Reshaping a nanobody against a bacterial SET domain

The target was a SET domain-containing protein from Gammaproteobacteria: MANKVLVKESGIHGLGLFAKQKIRKGEVIGAIKPKRAKRNGPHVLWVSDTEGHKVEGPLRYINHSPAPNACYCDDLTVIALKDIQPGDEITHNYGTDWHQE

The starting binder was this nanobody, numbered sequentially along its chain: QVQLVETGGGLVQAGGSLRLSCVASGGPLINYRMGWFRQAPGKERDFVAGISISGSSTYYQDSVKGRFTISRDNAKNTVYLQMNSLKPEDTAVYYCKAAHPFSPPSDDSGAVWGRGTLVTVSS

The two are predicted to dock like this:
């Protein structure tokens, strides 16, 4: 992960996650370390109604786009939805309420 | 913004089967937790089935367990409810729900709902 991405100032919001090298469609961008959460809180990813994990590290900086290039999976990986070029911001669609912290 | 449309409802005899579809537009369903709910006349909307963001976990209300199956096909932007061994008490308007994975399960304020599809099960 460290050789694929970096965190820097975003044109979207605050800090963002950016590709350092080409990332191919379907490639794993990074893995979220399992950290079960019993209650909601900042950056808790709910893969189901009963399973949430606190996202730590660089992957917490993935900003919103209505046309995203990345998604989260049940196995706590983040994968590319399309080819991502070096310098592109890595983004996810957080839904209609996209004002994230 | 995602919009949801349910189809596949109708009239069916007790013991019969129906397959409901929930098709999304305005954005991909990938990464949403998805669920089916139902509302009988004069009752509150009740949980039926749910599925995790990649589909590896499914869960059901006890009254439908073993008879109903939720599934998802992210490539078709669609969630399904296969309903077997239908009973008159399954009669309701069925709603599809999409919830963003960073929205907690206890909070419906950020959820997207479909318009519903009527299922009538005759004796």

The site took in two stretches of target strand, V44 to S48 and A70 to C73, and the loops around them. The binder's CDR1 lay by target C71 and H92, with its R33 forming a salt bridge to target D49. CDR2 gathered around target D74, and CDR3 reached from target L45 and W46 to Y94. Nothing here was measured: every structure and outcome is a computed prediction.

We began with S54F in CDR2, and the binder's predicted hold on the target was essentially unchanged. The serine had hydrogen-bonded to the backbone of target D74. Phenylalanine gave up that bond but added contact with target C73, while its own backbone still bonded to D74. That looked like an even trade, and the starting sequence remained our working design.

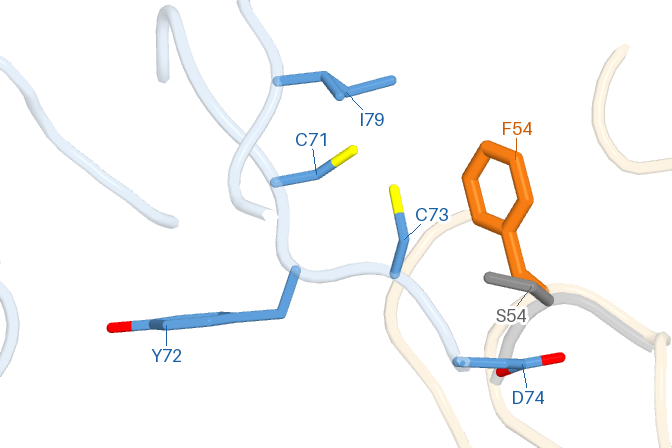
S54F beside target C73 and D74, with the old side chain gray, the new one orange and target residues blue, as in all the close-ups. Only one of the repeated predictions is pictured each time, with dashes for its possible hydrogen bonds; the text follows the consensus of the predictions, so the two can differ.

The next variant, with H100N, P101L and P105S in CDR3, was predicted to be a weaker binder than the working design. Binder H100 had bonded to the backbone of target Y94, P101 had paired backbones with target W46, and P105 had rested on target W46 and D49. The variant found no reliable placement, so we could not tell which swap was responsible, and none was kept.

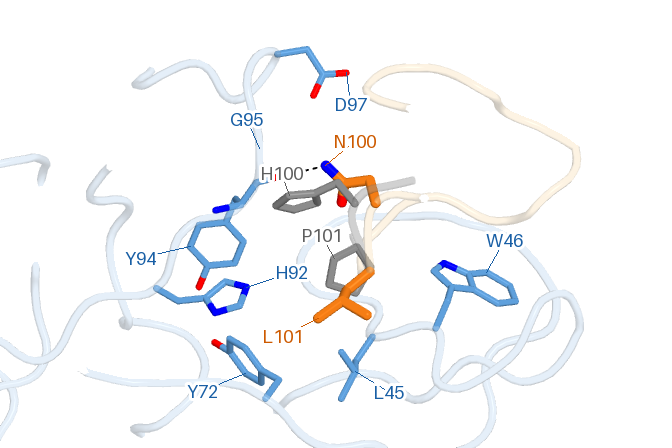
P101L and H100N with target L45, W46, Y72 and Y94.

Incorporating Y32N, S56R and P104L was predicted to reduce affinity sharply. Binder Y32 had only grazed target N93 and G95, P104 had touched target N40, and S56 had bonded to target D74 through both backbone and side chain. Arginine might seem a natural partner for aspartate, but it may have been too long for a spot where serine already reached. With no trustworthy complex and several swaps at once, that stayed a guess, and we dropped the variant.

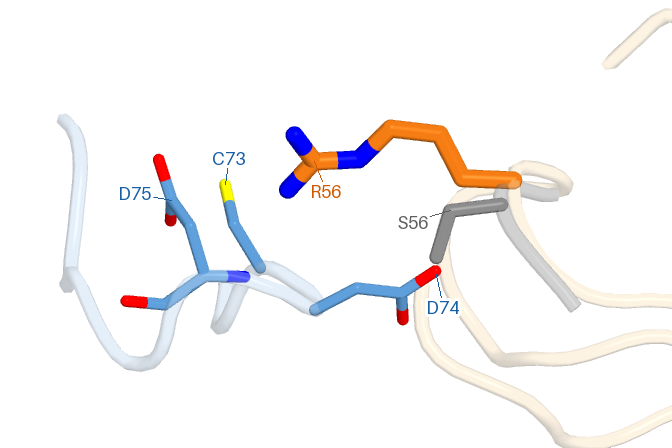
S56R near target C73, D74 and D75.

Under Y59H in CDR2, the computed affinity moved upward. Tyrosine had bonded to both the side chain and the backbone of target D49. Histidine still touched and bonded to D49 but lost the backbone bond, so the contacts did not explain the gain. This became the working design.

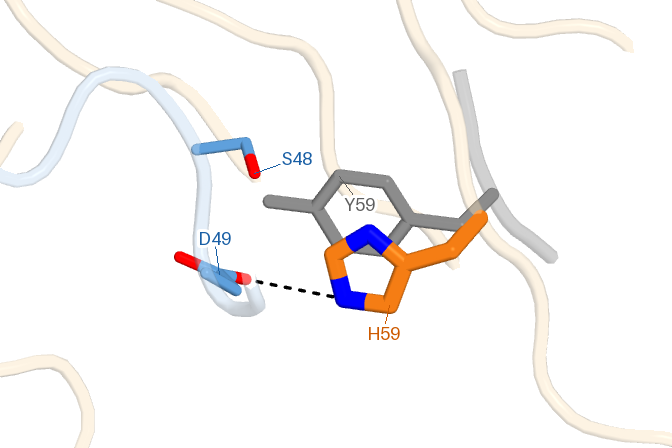
Y59H beside target S48 and D49.

With N31F and P105T, predicted binding was much worse. In CDR1, N31 had hydrogen-bonded to target H92 and the backbone of target Y72, bonds that a phenylalanine side chain cannot make. Threonine replaced the proline lying on target W46 and D49. The model could not place this variant with confidence, which left the cause open, and we set the pair aside.

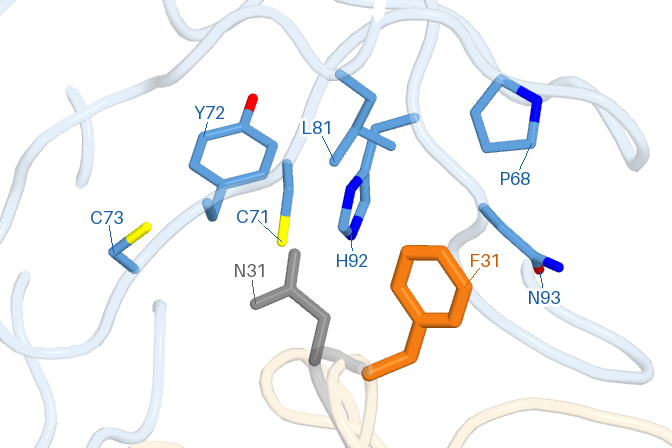
N31F among target P68, C71, Y72, L81 and H92.

Benchmarked against the working design, the variant with I53N, S54M and P101L ranked higher for predicted binding. Binder I53 had leaned on target V47, Y72 and C73. Asparagine kept the backbone pairing with V47 and bonded to the backbones of target Y72 and D74, a good use for a short amide beside a strand. Binder M54 lay against target C73 and D74, while L101 kept its hold on target L45 and W46 and also reached Y72. Meanwhile, binder N31 lost touch with target C71 and Y72. No single swap could claim the gain, and all three went forward.

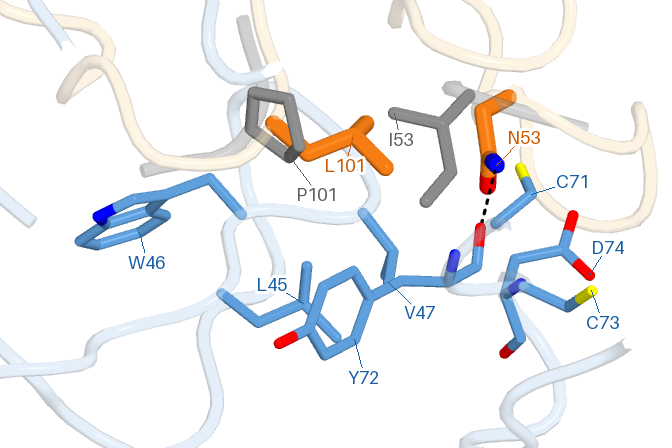
I53N and P101L with target L45, W46, V47, Y72 and D74.

With H59Y, which restored the original tyrosine, the modelled hold was about the same. Histidine had been touching target D49 and T50, whereas tyrosine settled against target S48. The earlier advantage of histidine therefore seemed to depend on the surrounding sequence. H59 stayed.

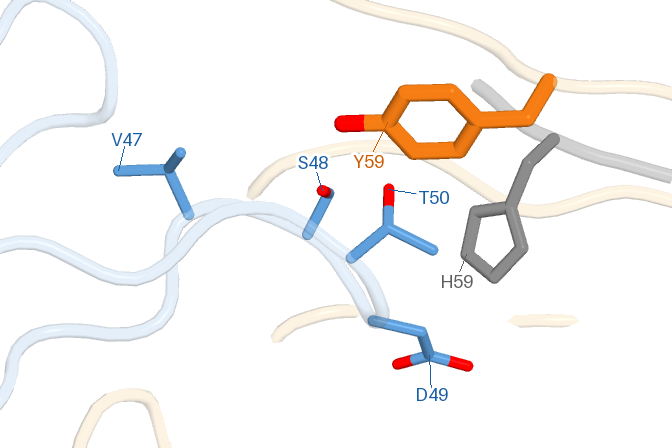
H59Y near target S48, D49 and T50.

The variant carrying N53S and H100D came out as a far weaker binder in the prediction. Serine may have been too short to make the bonds from binder N53 to the target backbone at Y72 and D74. Aspartate replaced a ring lying on target Y94 and G95, and may have put a negative charge close to target D97. No dependable structure emerged to test either idea, and both swaps were discarded.

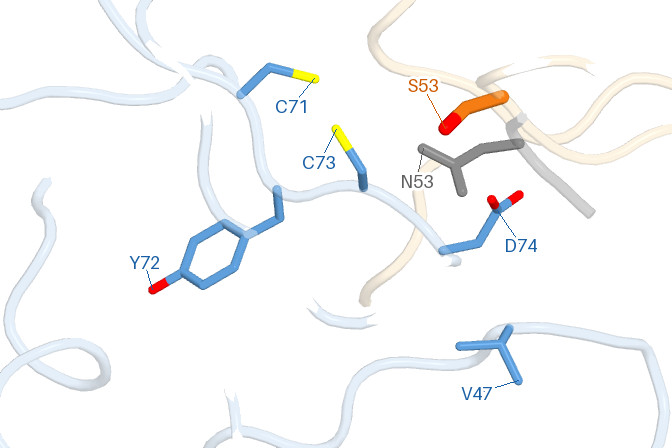
N53S beside target V47, Y72, C73 and D74.

Incorporating F102V in CDR3 was expected to cut affinity severely. The phenylalanine had nestled among target H43, V44, L45, V55, Y72 and Y94. Of those, valine kept only Y94, and it picked up target W98. A small branched side chain apparently could not fill this largely hydrophobic pocket, so F102 stayed.

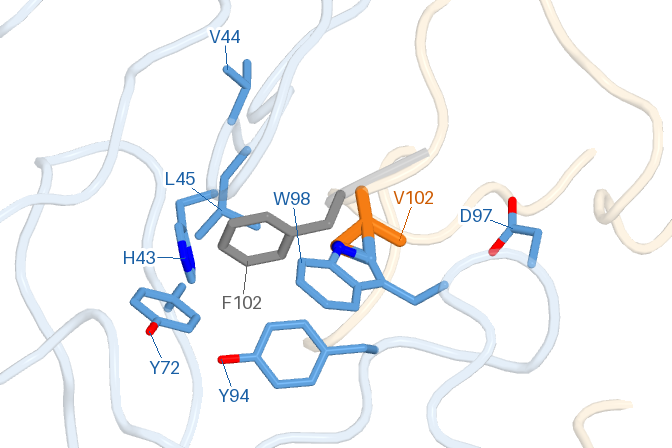
F102V with target H43, V44, L45, Y72, Y94 and W98.

Under H100K, the predicted affinity hardly moved. Lysine stayed against target G95, lost the histidine's contact with target Y94 and formed a salt bridge with target D97. Salt bridges near solvent often yield little, and this one may only have repaid the lost contact. We kept H100.

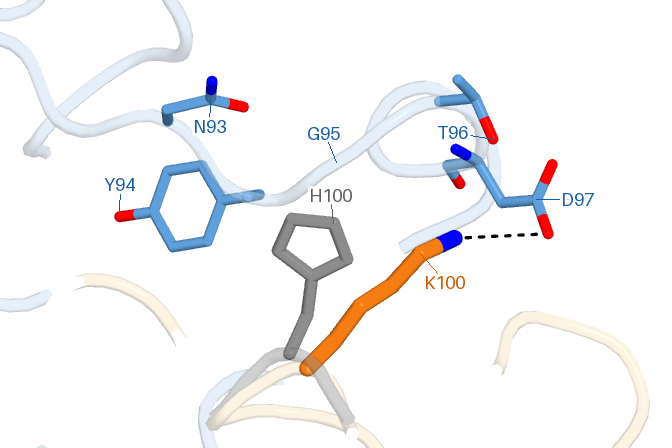
H100K near target Y94, G95 and D97.

With S52L in CDR2, computed binding was far worse. Serine had touched target S48 and hydrogen-bonded to target D74. Leucine touched target V47 and D74 but could not make that bond. Binder R33 also lost its contacts with target W46 and S48 and its salt bridge to D49. The extra bulk probably disturbed this neighbour, so the cost spread beyond the swapped position. S52 was retained.

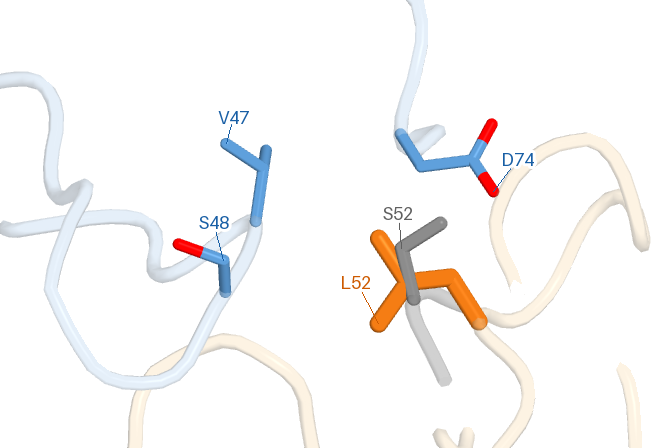
S52L beside target V47, S48 and D74.

Against the working design, the G55P variant ranked far lower for predicted binding. The backbone of binder G55 had bonded to target D74. Proline has no backbone NH to donate, and it touched target D75 instead, while binder H59 came away from target D49 and T50. Its rigid ring probably also suited this CDR2 turn poorly. Glycine stayed.

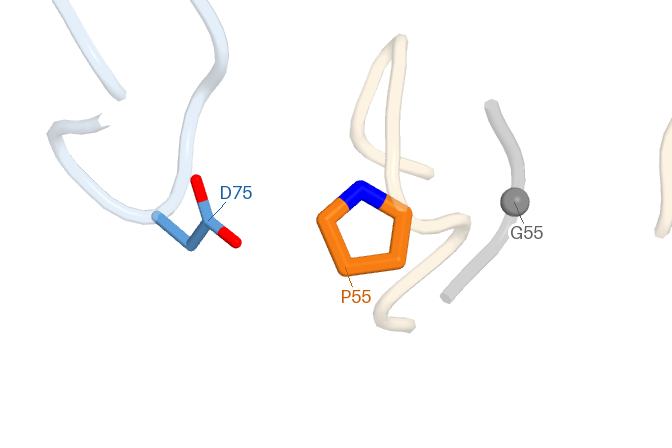
G55P near target D75, with the old binder laid onto the new pose.

With F102L, the predicted hold loosened greatly. Leucine is larger than valine, yet it too touched only target Y94 and W98, leaving H43, V44, L45, V55 and Y72 behind. Hydrophobic character alone did not seem enough, and the pocket apparently wanted the reach and flat shape of a ring. Again we kept F102.

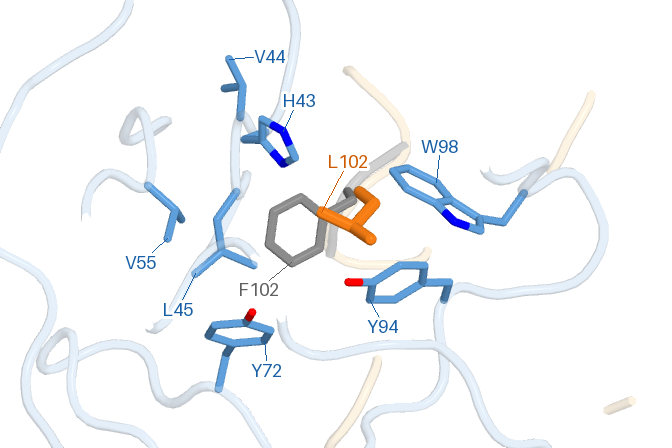
F102L with target H43, V44, L45, V55, Y72, Y94 and W98.

A variant combining S52D, L101N and F102L was modelled as a much weaker binder, and it had no reliable placement. F102L had already been costly alone. In addition, aspartate put a negative charge where serine had bonded to target D74, and asparagine put a polar group where leucine had met target L45 and Y72. Either could have added to the harm, and none of the swaps was adopted.

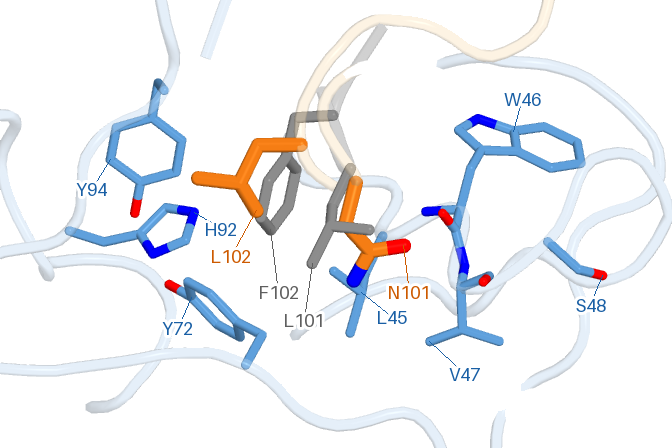
F102L and L101N near target L45, W46, Y72 and Y94, with the variant laid onto the earlier design's pose.

Incorporating N31E, S52L and H59V was predicted to reduce affinity. Binder E31 moved from target H92 to P68 and N93, bonding to the latter, while V59 had no lasting contact with the target. As with S52L alone, binder R33 lost its salt bridge to target D49, which made the leucine the leading suspect. The working design stood.

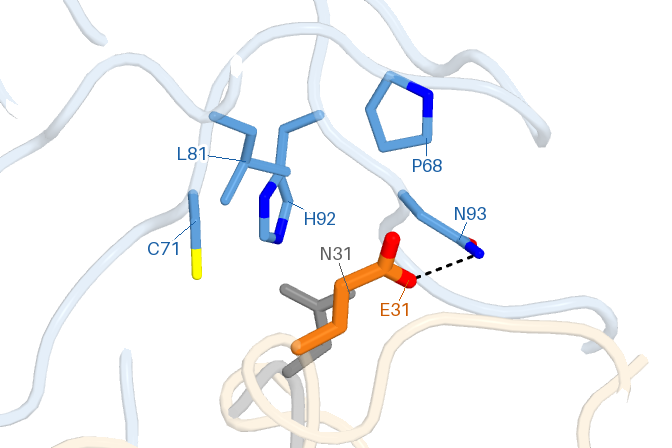
N31E among target P68, C71, L81, H92 and N93.

Under N31F and P105V, the computed affinity moved upward. Binder N31 had by now been touching only target H92, whereas phenylalanine spread across target P68, C71, L81, H92 and N93, and binder I30 also reached L81. Binder V105 stayed on target D49 but left W46, which binder P104 took up. Covering that partly hydrophobic patch plausibly helped, although neither swap was tested alone. N31F had fared badly earlier, but with a different partner swap and at a time when the asparagine still had hydrogen bonds to lose. This pair joined the working design.

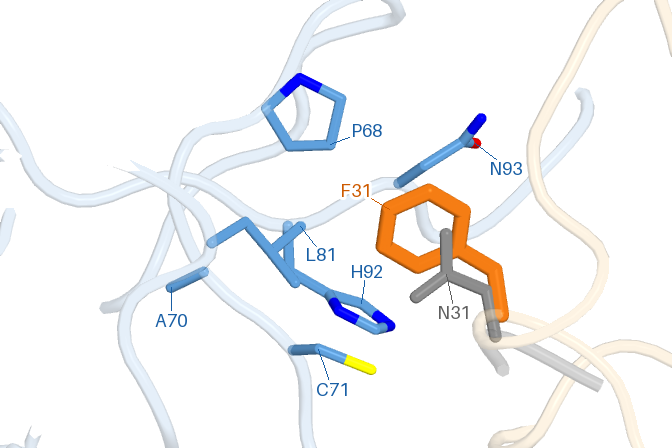
N31F with target P68, A70, C71, L81, H92 and N93.

With V105T and A111G, predicted binding was essentially unaffected. Threonine added a hydrogen bond to target D49, and binder position 111 made no lasting contact either way. Elsewhere, binder H100 came off target Y94 and G95, and L101 off target Y72, perhaps cancelling the gain. Neither swap was kept. Threonine's acceptance here also suggested that the earlier loss with N31F and P105T depended on context.

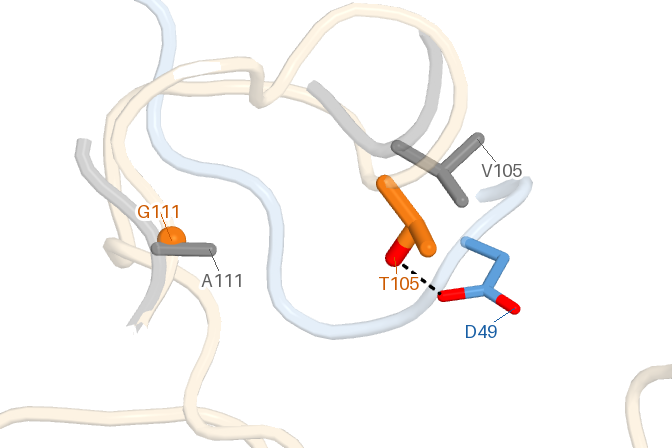
V105T and A111G, with target D49.

The best design overall carried N31F, I53N, S54M, Y59H, P101L and P105V. It had a confidently modelled interface and was predicted to bind far better than the start: QVQLVETGGGLVQAGGSLRLSCVASGGPLIFYRMGWFRQAPGKERDFVAGISNMGSSTHYQDSVKGRFTISRDNAKNTVYLQMNSLKPEDTAVYYCKAAHLFSPVSDDSGAVWGRGTLVTVSS

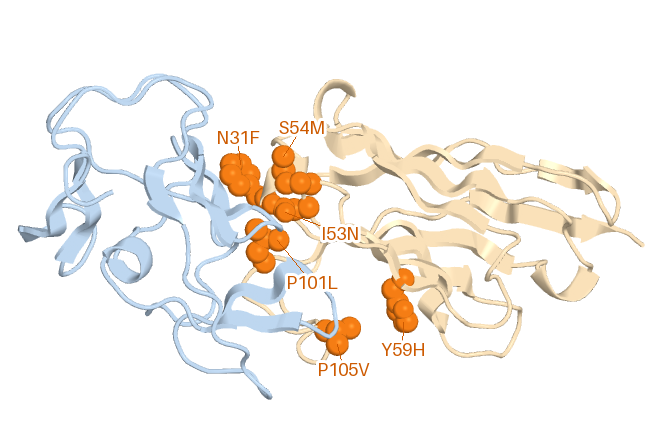
The whole final complex, with the target pale blue, the binder pale orange and the side chains that differ from the start as orange spheres.

So what did this target want? The predictions favored, above all, an aromatic ring at binder position 102, filling the pocket around target L45, V55, Y72 and Y94. They favored a compact CDR2 around target D74, with small polar serines at 52 and 56 and glycine at 55, and room for binder R33 to pair with target D49. As parts of combined swaps, they also favored asparagine at binder 53 for the target backbone, leucine at 101 against target L45 and Y72, and phenylalanine at 31 over target P68, C71 and L81. Binder positions 54, 59, 100 and 105 allowed some choice, and an added hydrogen bond or salt bridge at 100 or 105 brought no clear predicted gain. The things to avoid were a smaller aliphatic side chain at 102, bulk at 52 and proline at 55.